Substitutions in an antibody Fv designed against a histidine kinase

The target was a histidine kinase from Alphaproteobacteria, possibly a single domain of it: MYVTVHIVEDDFGVSDALSILVEGMGHEAVVYPDAESFFEGEPPVSGDLVIVDLGLPGVSGAQVVRWLGEFRDPPKVIVISGQPGNRLREMLSGINPFAFLRKPLSEEELAPYL

The starting Fv, with heavy (H:) and light (L:) chains each numbered sequentially, was: VH: EVQLVQSGAEVKKPGSSVKVSCKASGYTFSEGYMHWVRQAPGQGLEWIGEILPGIDYVKYNQKFKDRATLTVDKSTSTAYMELSSLRSEDTAVYYCARSLWIDDTRHLDVWGQGTLVTVSS VL: DIQMTQSPSSVSASVGDRVTITCKASQSIGNYLAWYQQKPGKSPKLLIYKTNNLASGVPSRFSDSGSGTDFTLTISSLQPEDFATYFCQQKSSSSMTFGGGTKVEIK

The predicted pose of the binder on its target:
């Protein structure tokens, strides 16, 4: 089944690379440079995936993950980060993402979640 | 079954503030924007702003940005609109109304019953 | 801000009449337009959203058309309960704005 992957990431190089990966795997990618753009865009539908960078400007990625987790039928959220593992554990405190992946991502790392 | 129930009418003096509450029920509070819209007697509808419960997102009509404050209390599923430095021109019925984020519809499908705020000396 | 110009400001009509209300946006809003009905002393009630989507429980005599900047609400055969004020509405990323309203009155 093909889905839309919603990518919330402020670094153009990262979001462009992710879009290429997602589209190469046969899915649609939509990029948002910040959380505010994500709220104002088309929301995910059933089966869609949301990829959120923790290092967003303005509203943090952790806030977005926590907010989406409060939904009655929450979307699948993958958190991405370039931070070391122990720092990442601290940043993920109080949120429960579907998965977490370190940047840079490969097709192999992303494929199990699509 | 979705309901928005607002606090009662208020009479205020110029220069004071008012805080109107809007209790939501029948849906998951975090899934929608809460909007505030006012209507002066015999006049049309004027948008004050919107807030997403549980996240640092609020947007104001530029006309009100210096006087209006929108907040929520997630534990009680209640939204609040505070308007400061009241003038007689602020006499109006104040409505809360929701739009569901997940439906991408940009329309106000449920409205509160309205709260009359009268500003007079 | 996107200005919404609604006309006419009032319509005098009889039961059974076809009533048409227009709404013009100062710039394109695609099909993201909603219509509301408001009776005296009551909150507005959603009639139509995102053009051509009737809200739950709204009779089929209500319809709308348009895209871009020019929109029309039509009541095909006016009923006694339809005497009310009608508003159009848009929401852009920056603001929400309403038309000035159209009062539909009994002739």
């Amino acid at each position: 089944m093909y889905v839309t992957v919603h990518i919330v990431e402020d670094d153009f190089g990262v979001s462009d690379a992710l879009s290429i990966l997602v589209e190469g795997m046969g899915h649609e990618a939509v990029v948002y440079p910040d959380a505010e753009s994500f709220f104002e865009g088309e929301p995910p539908v059933s089966g869609d995936l949301v990829i959120v960078d923790l290092g967003l400007p303005g509203v943090s990625g952790a806030q977005v993950v926590r907010w989406l987790g409060e939904f009655r039928d929450p979307p699948k959220v993958i958190v991405i980060s370039g931070q070391p593992g122990n720092r990442l554990r601290e940043m993920l405190s109080g949120i429960n993402p579907f998965a977490f992946l370190r940047k840079p991502l490969s097709e192999e790392e992303l494929a199990p979640y699509l | 079954e979705v309901q928005l129930v607002q606090s009662g009418a208020e009479v205020k003096k110029p220069g004071s503030s008012v805080k109107v509450s809007c209790k939501a029920s029948g849906y998951t509070f975090s899934e929608g924007y809460m909007h505030w819209v006012r209507q002066a007697p015999g006049q049309g509808l004027e948008w004050i702003g919107e807030i997403l419960p549980g996240i640092d997102y609020v947007k104001y009509n530029q006309k009100f940005k210096d006087r209006a404050t929108l907040t929520v209390d997630k534990s009680t599923s209640t939204a609040y609109m505070e308007l400061s430095s009241l003038r007689s021109e602020d006499t109006a019925v104040y409505y809360c109304a929701r739009s569901l984020w997940i439906d991408d519809t940009r329309h106000l499908d449920v409205w509160g019953q309205g709260t009359l705020v009268t500003v007079s000396s | 801000d996107i200005q919404m110009t609604q006309s006419p400001s009032s319509v005098s009509a009889s039961v059974g009449d076809r009533v048409t209300i227009t709404c013009k946006a100062s710039q394109s809003i695609g099909n993201y337009l909603a219509w509301y009905q408001q009776k005296p002393g009551k909150s507005p009630k959603l009639l139509i959203y995102k053009t051509n989507n009737l809200a739950s429980g709204v009779p089929s005599r209500f319809s709308d058309s348009g895209s871009g900047t020019d929109f029309t609400l039509t009541i095909s055969s006016l009923q006694p309960e339809d005497f009310a004020t009608y508003f159009c509405q848009q929401k852009s990323s920056s603001s929400m704005t309403f038309g000035g309203g159209t009062k539909v009155e009994i002739k």

All structures and binding effects described here were predicted by computation, not measured.

The first variant carried H:Asp103→Tyr in CDR-H3, and its binding was predicted to be poorer. Both aspartate and tyrosine only grazed target Pro43, so the larger ring gained no packing. The contacts did not explain the decline, and the starting Fv remained the working design.

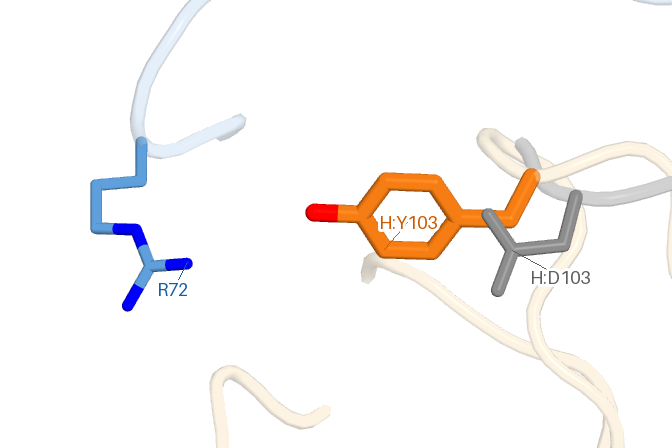
H:Asp103→Tyr with target Arg72, showing the old side chain in gray, the new one in orange and the target in blue. The close-ups each come from a single predicted structure, whose polar contacts are dashed; the discussion ignores those that don't recur across predictions.

Against the working design, L:Ser93→Lys in CDR-L3 was predicted to leave binding about the same. Serine had scarcely reached target Glu40, whereas lysine packed against it. The opposite charges formed no salt bridge, which may be why the added contact brought no benefit. Serine was retained.

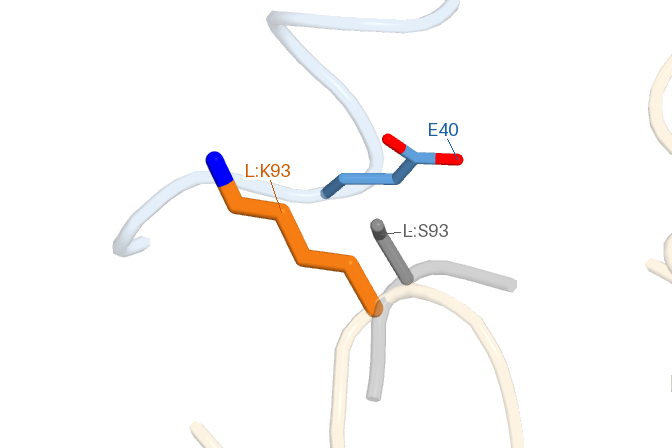
L:Ser93→Lys beside target Glu40.

With H:Tyr33→Lys, H:Ile55→Phe, H:Ser99→Gly and H:Trp101→Tyr, the Fv was expected to bind far less tightly. No reliable complex was obtained, and the variant was dropped. In the working design, H:Trp101 of CDR-H3 lay against a hydrophobic patch of target Phe38, Phe39, Pro43, Pro44, Trp67, Leu68 and Phe71. Both it and H:Tyr33 of CDR-H1 hydrogen-bonded to the target Phe39 backbone, H:Ile55 packed nearby, and H:Ser99 made no lasting contact. Disturbing so much of this area at once probably caused the loss.

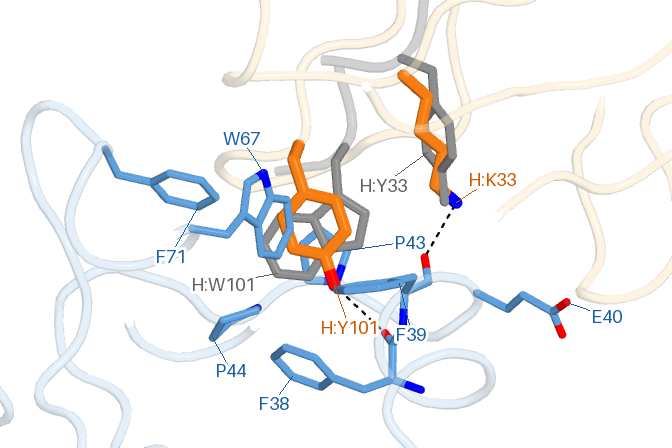
H:Trp101→Tyr and H:Tyr33→Lys with target Phe38, Phe39, Glu40, Trp67 and Phe71.

The variant combining H:Ser30→Thr, H:Ile55→Leu, H:Trp101→Phe and H:Asp103→Glu looked like a large step backward in predicted binding. Although each substitution was conservative, the Fv could not be placed with confidence. H:Ser30 of CDR-H1 had hydrogen-bonded to target Glu70 and, through its backbone, to target Trp67. Threonine and leucine altered the branching of contact residues, and phenylalanine reduced the ring size, but their effects could not be separated. None was kept.

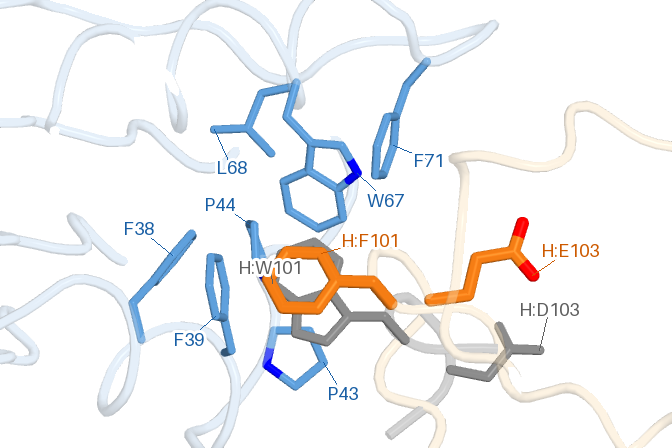
H:Trp101→Phe and H:Asp103→Glu with target Phe39, Pro43, Trp67, Leu68 and Phe71.

For H:Ile55→Val, H:Tyr57→Trp and H:Ile102→Gly, the prediction was a severe impairment. In CDR-H2, H:Ile55 had covered target Phe39, Val59, Gln63, Val64 and Trp67, while H:Tyr57 had rested on target Glu36 and Phe39 and hydrogen-bonded to Glu40. H:Ile102 had only brushed the hydrophobic patch. Tryptophan may have fitted the tyrosine site badly, or glycine may have loosened CDR-H3, but there was no dependable structure to check either idea against. The working design stood.

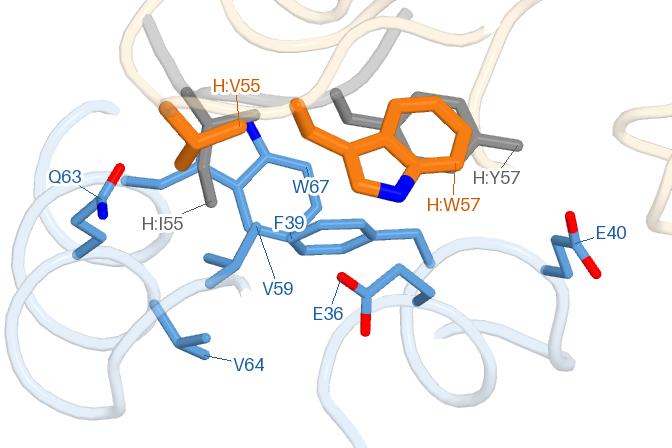
H:Ile55→Val and H:Tyr57→Trp with target Glu36, Phe39, Glu40, Gln63 and Trp67.

When H:Tyr57→Ile, H:Ile102→Met, H:Asp104→Met and L:Ser93→Lys were made, computed binding was much poorer. The bound arrangement became uncertain, and the set was discarded. Of the residues replaced, only H:Tyr57 had made substantial contact, and the light-chain substitution had been neutral alone. Isoleucine, which can neither present a ring to target Phe39 nor offer a side-chain hydrogen bond to Glu40, was therefore a plausible but unproven cause.

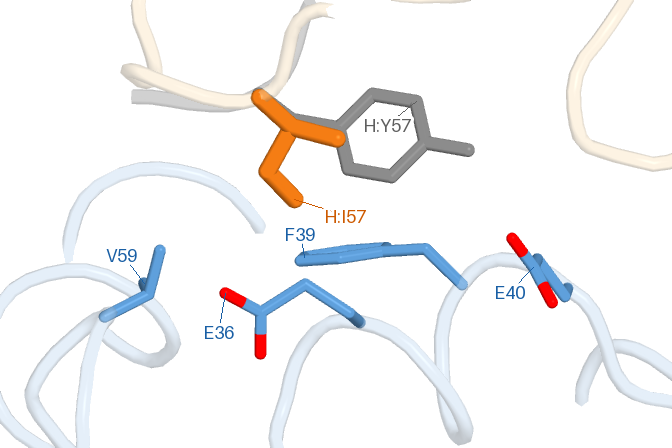
H:Tyr57→Ile with target Glu36, Phe39, Glu40 and Val59.

Relative to the working design, H:Ser30→Asn, H:Asp56→Leu and H:Trp101→Leu were predicted to give a much weaker binder. No convincing binding mode emerged. H:Asp56 of CDR-H2 had hydrogen-bonded to target Gln63 through both backbone and side chain, and leucine could not supply the latter bond. At H:101, leucine lacked both the broad face and the hydrogen-bond donor of the indole. Any of the substitutions could have contributed, and all were rejected.

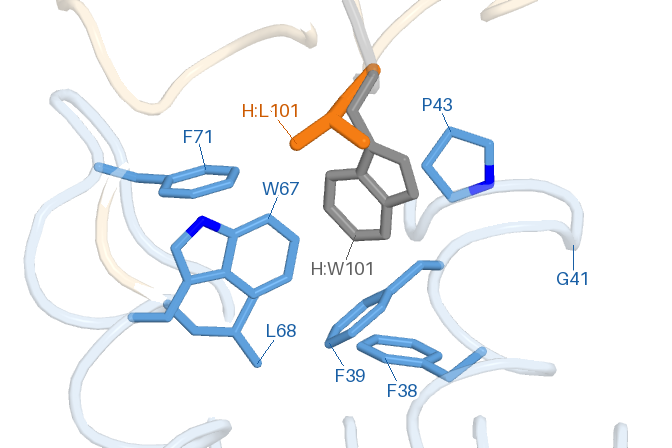
H:Trp101→Leu, laid onto the earlier design's pose, with target Phe38, Phe39, Trp67, Leu68 and Phe71.

With H:Ile55→Phe, H:Tyr57→Trp and H:His107→Arg, binding was expected to be far weaker. The variant had no well-defined position on the target and was set aside. H:His107 of CDR-H3 had made no persistent contact, whereas the other substitutions enlarged neighbouring side chains that already lay against target Phe39. Crowding around CDR-H2 was thus one possible explanation.

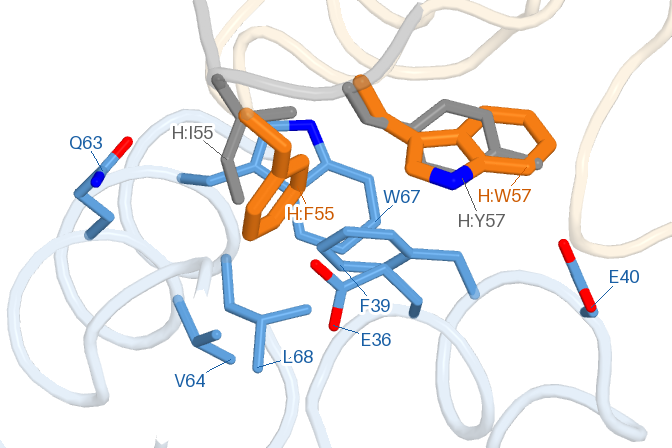
H:Ile55→Phe and H:Tyr57→Trp, laid onto the earlier design's pose, with target Glu36, Phe39, Glu40, Gln63 and Trp67.

The variant carrying H:Tyr33→Asn, H:Ile55→Asn, H:Ile102→Val and L:Ser93→Gly appeared in the predictions as a major setback. It yielded no trustworthy complex and was not pursued. Asparagine at H:55 would have put a polar amide against a largely nonpolar surface, and at H:33 it removed the aromatic side chain that had reached target Phe39. Either could have been costly.

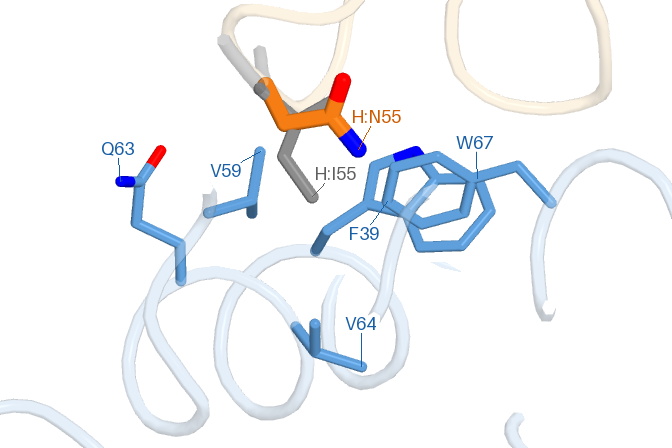
H:Ile55→Asn, laid onto the earlier design's pose, with target Phe39, Val59, Gln63, Val64 and Trp67.

For H:Thr28→Tyr, H:Ile55→Val, H:Trp101→Phe and H:Ile102→Leu, the prediction was an improvement. In CDR-H1, H:Thr28 had only skimmed target Glu70 and Arg72, but tyrosine packed against Phe71 and Arg72. H:Leu102 likewise turned marginal contact into packing with target Pro44 and Phe71. Meanwhile, H:Val55 lost target Val64, and H:Phe101 lost Leu68 and the hydrogen bond to the Phe39 backbone.

The new packing around target Phe71 presumably outweighed those losses, although no substitution was tested alone. H:Val55 and H:Phe101 had each appeared in a much poorer variant, so those earlier results had not ruled them out. This variant became the working design.

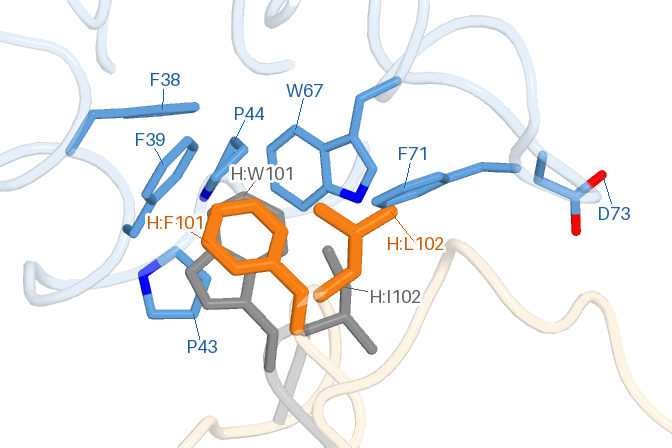
H:Trp101→Phe and H:Ile102→Leu with target Phe39, Pro43, Pro44, Trp67 and Phe71.

When H:Asp104→Pro was made in CDR-H3, modelled binding was better. Aspartate had made only glancing contact with target Pro43, whereas proline packed against it. Elsewhere, H:Arg106 gained hydrogen bonds to the backbone of target Phe39 and Gly41, and H:Tyr57 gained packing against Glu40. Proline restricts backbone motion and may have held the loop in a shape suited to these contacts; removing a negative charge near an acidic stretch of the target may also have helped. The substitution was carried forward.

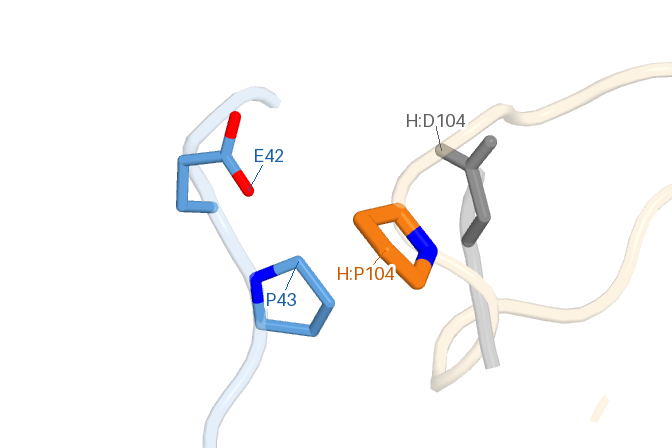
H:Asp104→Pro with target Glu42 and Pro43.

Against this working design, H:Arg106→Pro in the same loop was predicted to leave a poorer binder. Proline could not replace the hydrogen bonds from arginine to the backbone of target Phe39 and Gly41, and it made no stable contact of its own. H:Pro104 also lost its packing against target Pro43, suggesting that the two loop positions supported each other. Arginine was retained.

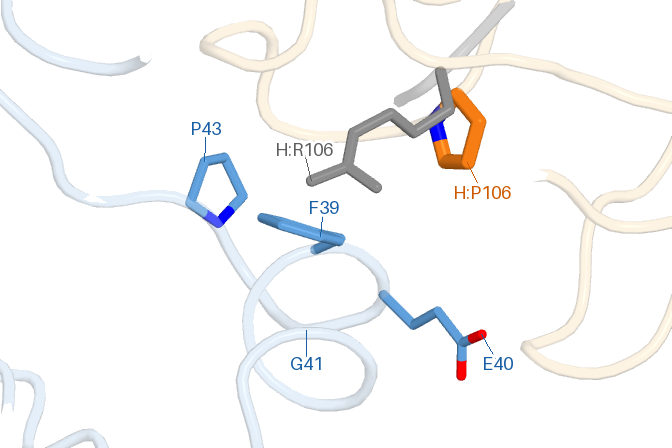
H:Arg106→Pro with target Phe39, Glu40, Gly41 and Pro43.

With H:Tyr33→Leu, the Fv was expected to bind much less tightly. The hydrogen bond to the target Phe39 backbone disappeared, and leucine did not engage the target consistently. H:Asp56 also lost a hydrogen bond to target Gln63, while H:Arg106 gained packing against Pro43. These changes in other loops suggested that the flat aromatic ring had helped to organize the binding site, beyond any role of its hydroxyl. The substitution was not adopted.

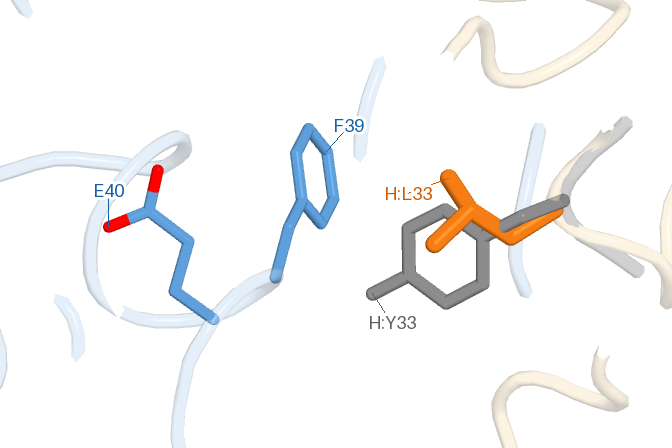
H:Tyr33→Leu with target Phe39 and Glu40.

The H:Pro104→Arg variant looked like a step backward in predicted binding. Arginine kept the packing against target Pro43 and added a salt bridge to Glu42, but H:Tyr28 lost its packing against target Phe71. The new charge pair apparently did not compensate for that loss or for the greater freedom of the loop. Proline stayed in the working design.

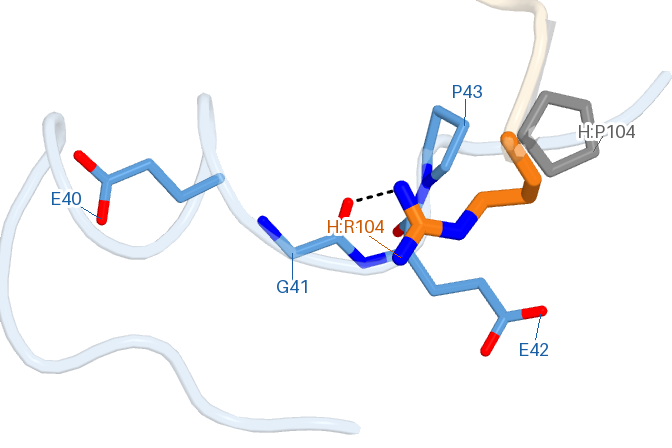
H:Pro104→Arg with target Glu40, Gly41, Glu42 and Pro43.

For H:Leu52→Tyr, H:Gly54→Ala and H:Phe101→Tyr, the computed outcome was a large impairment. The complex could not be modelled reliably, and the variant was dropped. In CDR-H2, H:Leu52 had sat against target Phe39 and Trp67, with H:Gly54 just reaching Gln63 and Trp67. Every substitution added bulk near target Trp67, and both tyrosines brought hydroxyls toward nonpolar surface, so crowding or burial of polar groups may have been responsible.

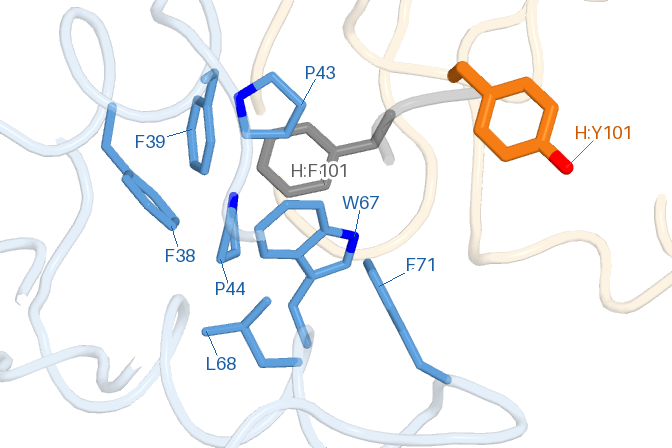
H:Phe101→Tyr, laid onto the earlier design's pose, with target Phe38, Phe39, Trp67, Leu68 and Phe71.

When H:Tyr33→Phe, H:Phe101→Trp and H:Asp103→Glu were made, binding was predicted to be better. The restored tryptophan regained target Leu68 and the hydrogen bond to the Phe39 backbone. H:Phe33, lacking a hydroxyl, lost its own bond to that backbone and touched the residue only lightly. H:Glu103 made no sustained contact, and H:Val55 lost its packing against target Val59.

The indole was a plausible source of the gain, though it was not tested separately. Tolerance of phenylalanine at H:33, where leucine had fared badly, suggested that the ring mattered more than the hydroxyl. All three substitutions were kept.

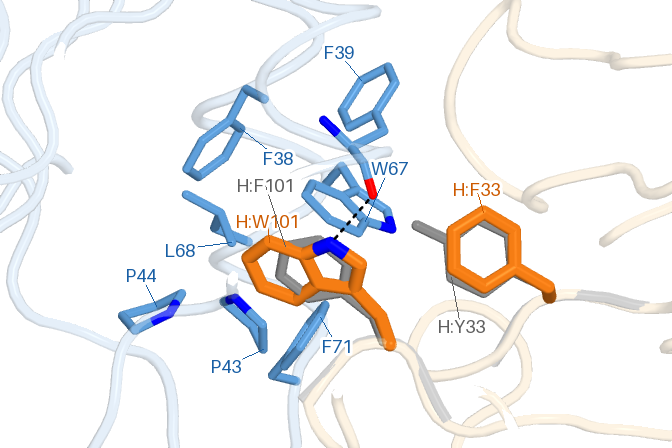
H:Phe101→Trp and H:Tyr33→Phe with target Phe38, Phe39, Trp67, Leu68 and Phe71.

This last variant was the best design overall and was predicted to bind far better than the starting Fv. Its net substitutions were H:Thr28→Tyr, H:Tyr33→Phe, H:Ile55→Val, H:Ile102→Leu, H:Asp103→Glu and H:Asp104→Pro, and its interface was modelled with confidence.

Its sequence was: VH: EVQLVQSGAEVKKPGSSVKVSCKASGYYFSEGFMHWVRQAPGQGLEWIGEILPGVDYVKYNQKFKDRATLTVDKSTSTAYMELSSLRSEDTAVYYCARSLWLEPTRHLDVWGQGTLVTVSS VL: DIQMTQSPSSVSASVGDRVTITCKASQSIGNYLAWYQQKPGKSPKLLIYKTNNLASGVPSRFSDSGSGTDFTLTISSLQPEDFATYFCQQKSSSSMTFGGGTKVEIK

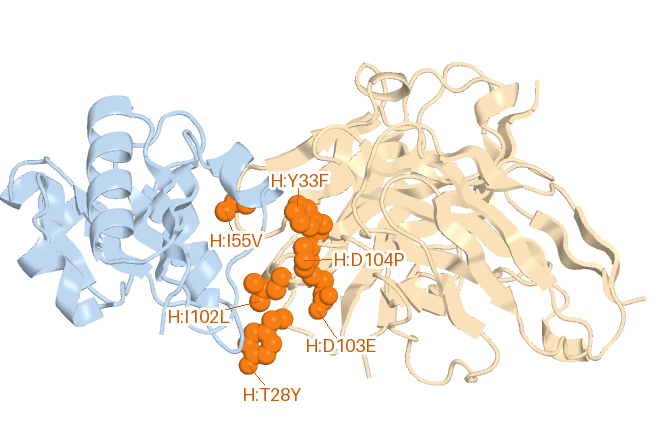
The final complex, with the target in pale blue, the binder in pale orange and side chains that differ from the start as orange spheres.

Overall, the predictions favored a large aromatic residue at H:101 against the target's hydrophobic patch around Phe39, Trp67 and Phe71. Tryptophan made the fullest contact, although phenylalanine was tolerated in one combination. Around it, the favored design had H:Tyr28 and H:Leu102 against target Phe71, compact aliphatic residues at H:52 and H:55, and an aromatic ring at H:33. Single substitutions directly supported proline at H:104, against target Pro43, and arginine at H:106, bonded to the target backbone.

Polar contacts completed the modelled interface: H:Ser30 and H:Lys74 with target Glu70, H:Glu31 with the target Arg72 backbone, H:Asp56 with target Gln63, H:Tyr57 and H:Lys59 with target Glu40, and L:Tyr32 with target Glu42. Despite this largely acidic rim, extra positive charge at L:93 or H:104 brought no predicted gain. The predictions disfavored leucine at H:33, tyrosine at H:103 and proline at H:106. On the weaker evidence of combined substitutions, they also argued against tyrosine or leucine at H:101, bulkier residues in CDR-H2, a polar residue at H:55 and replacement of H:Tyr57.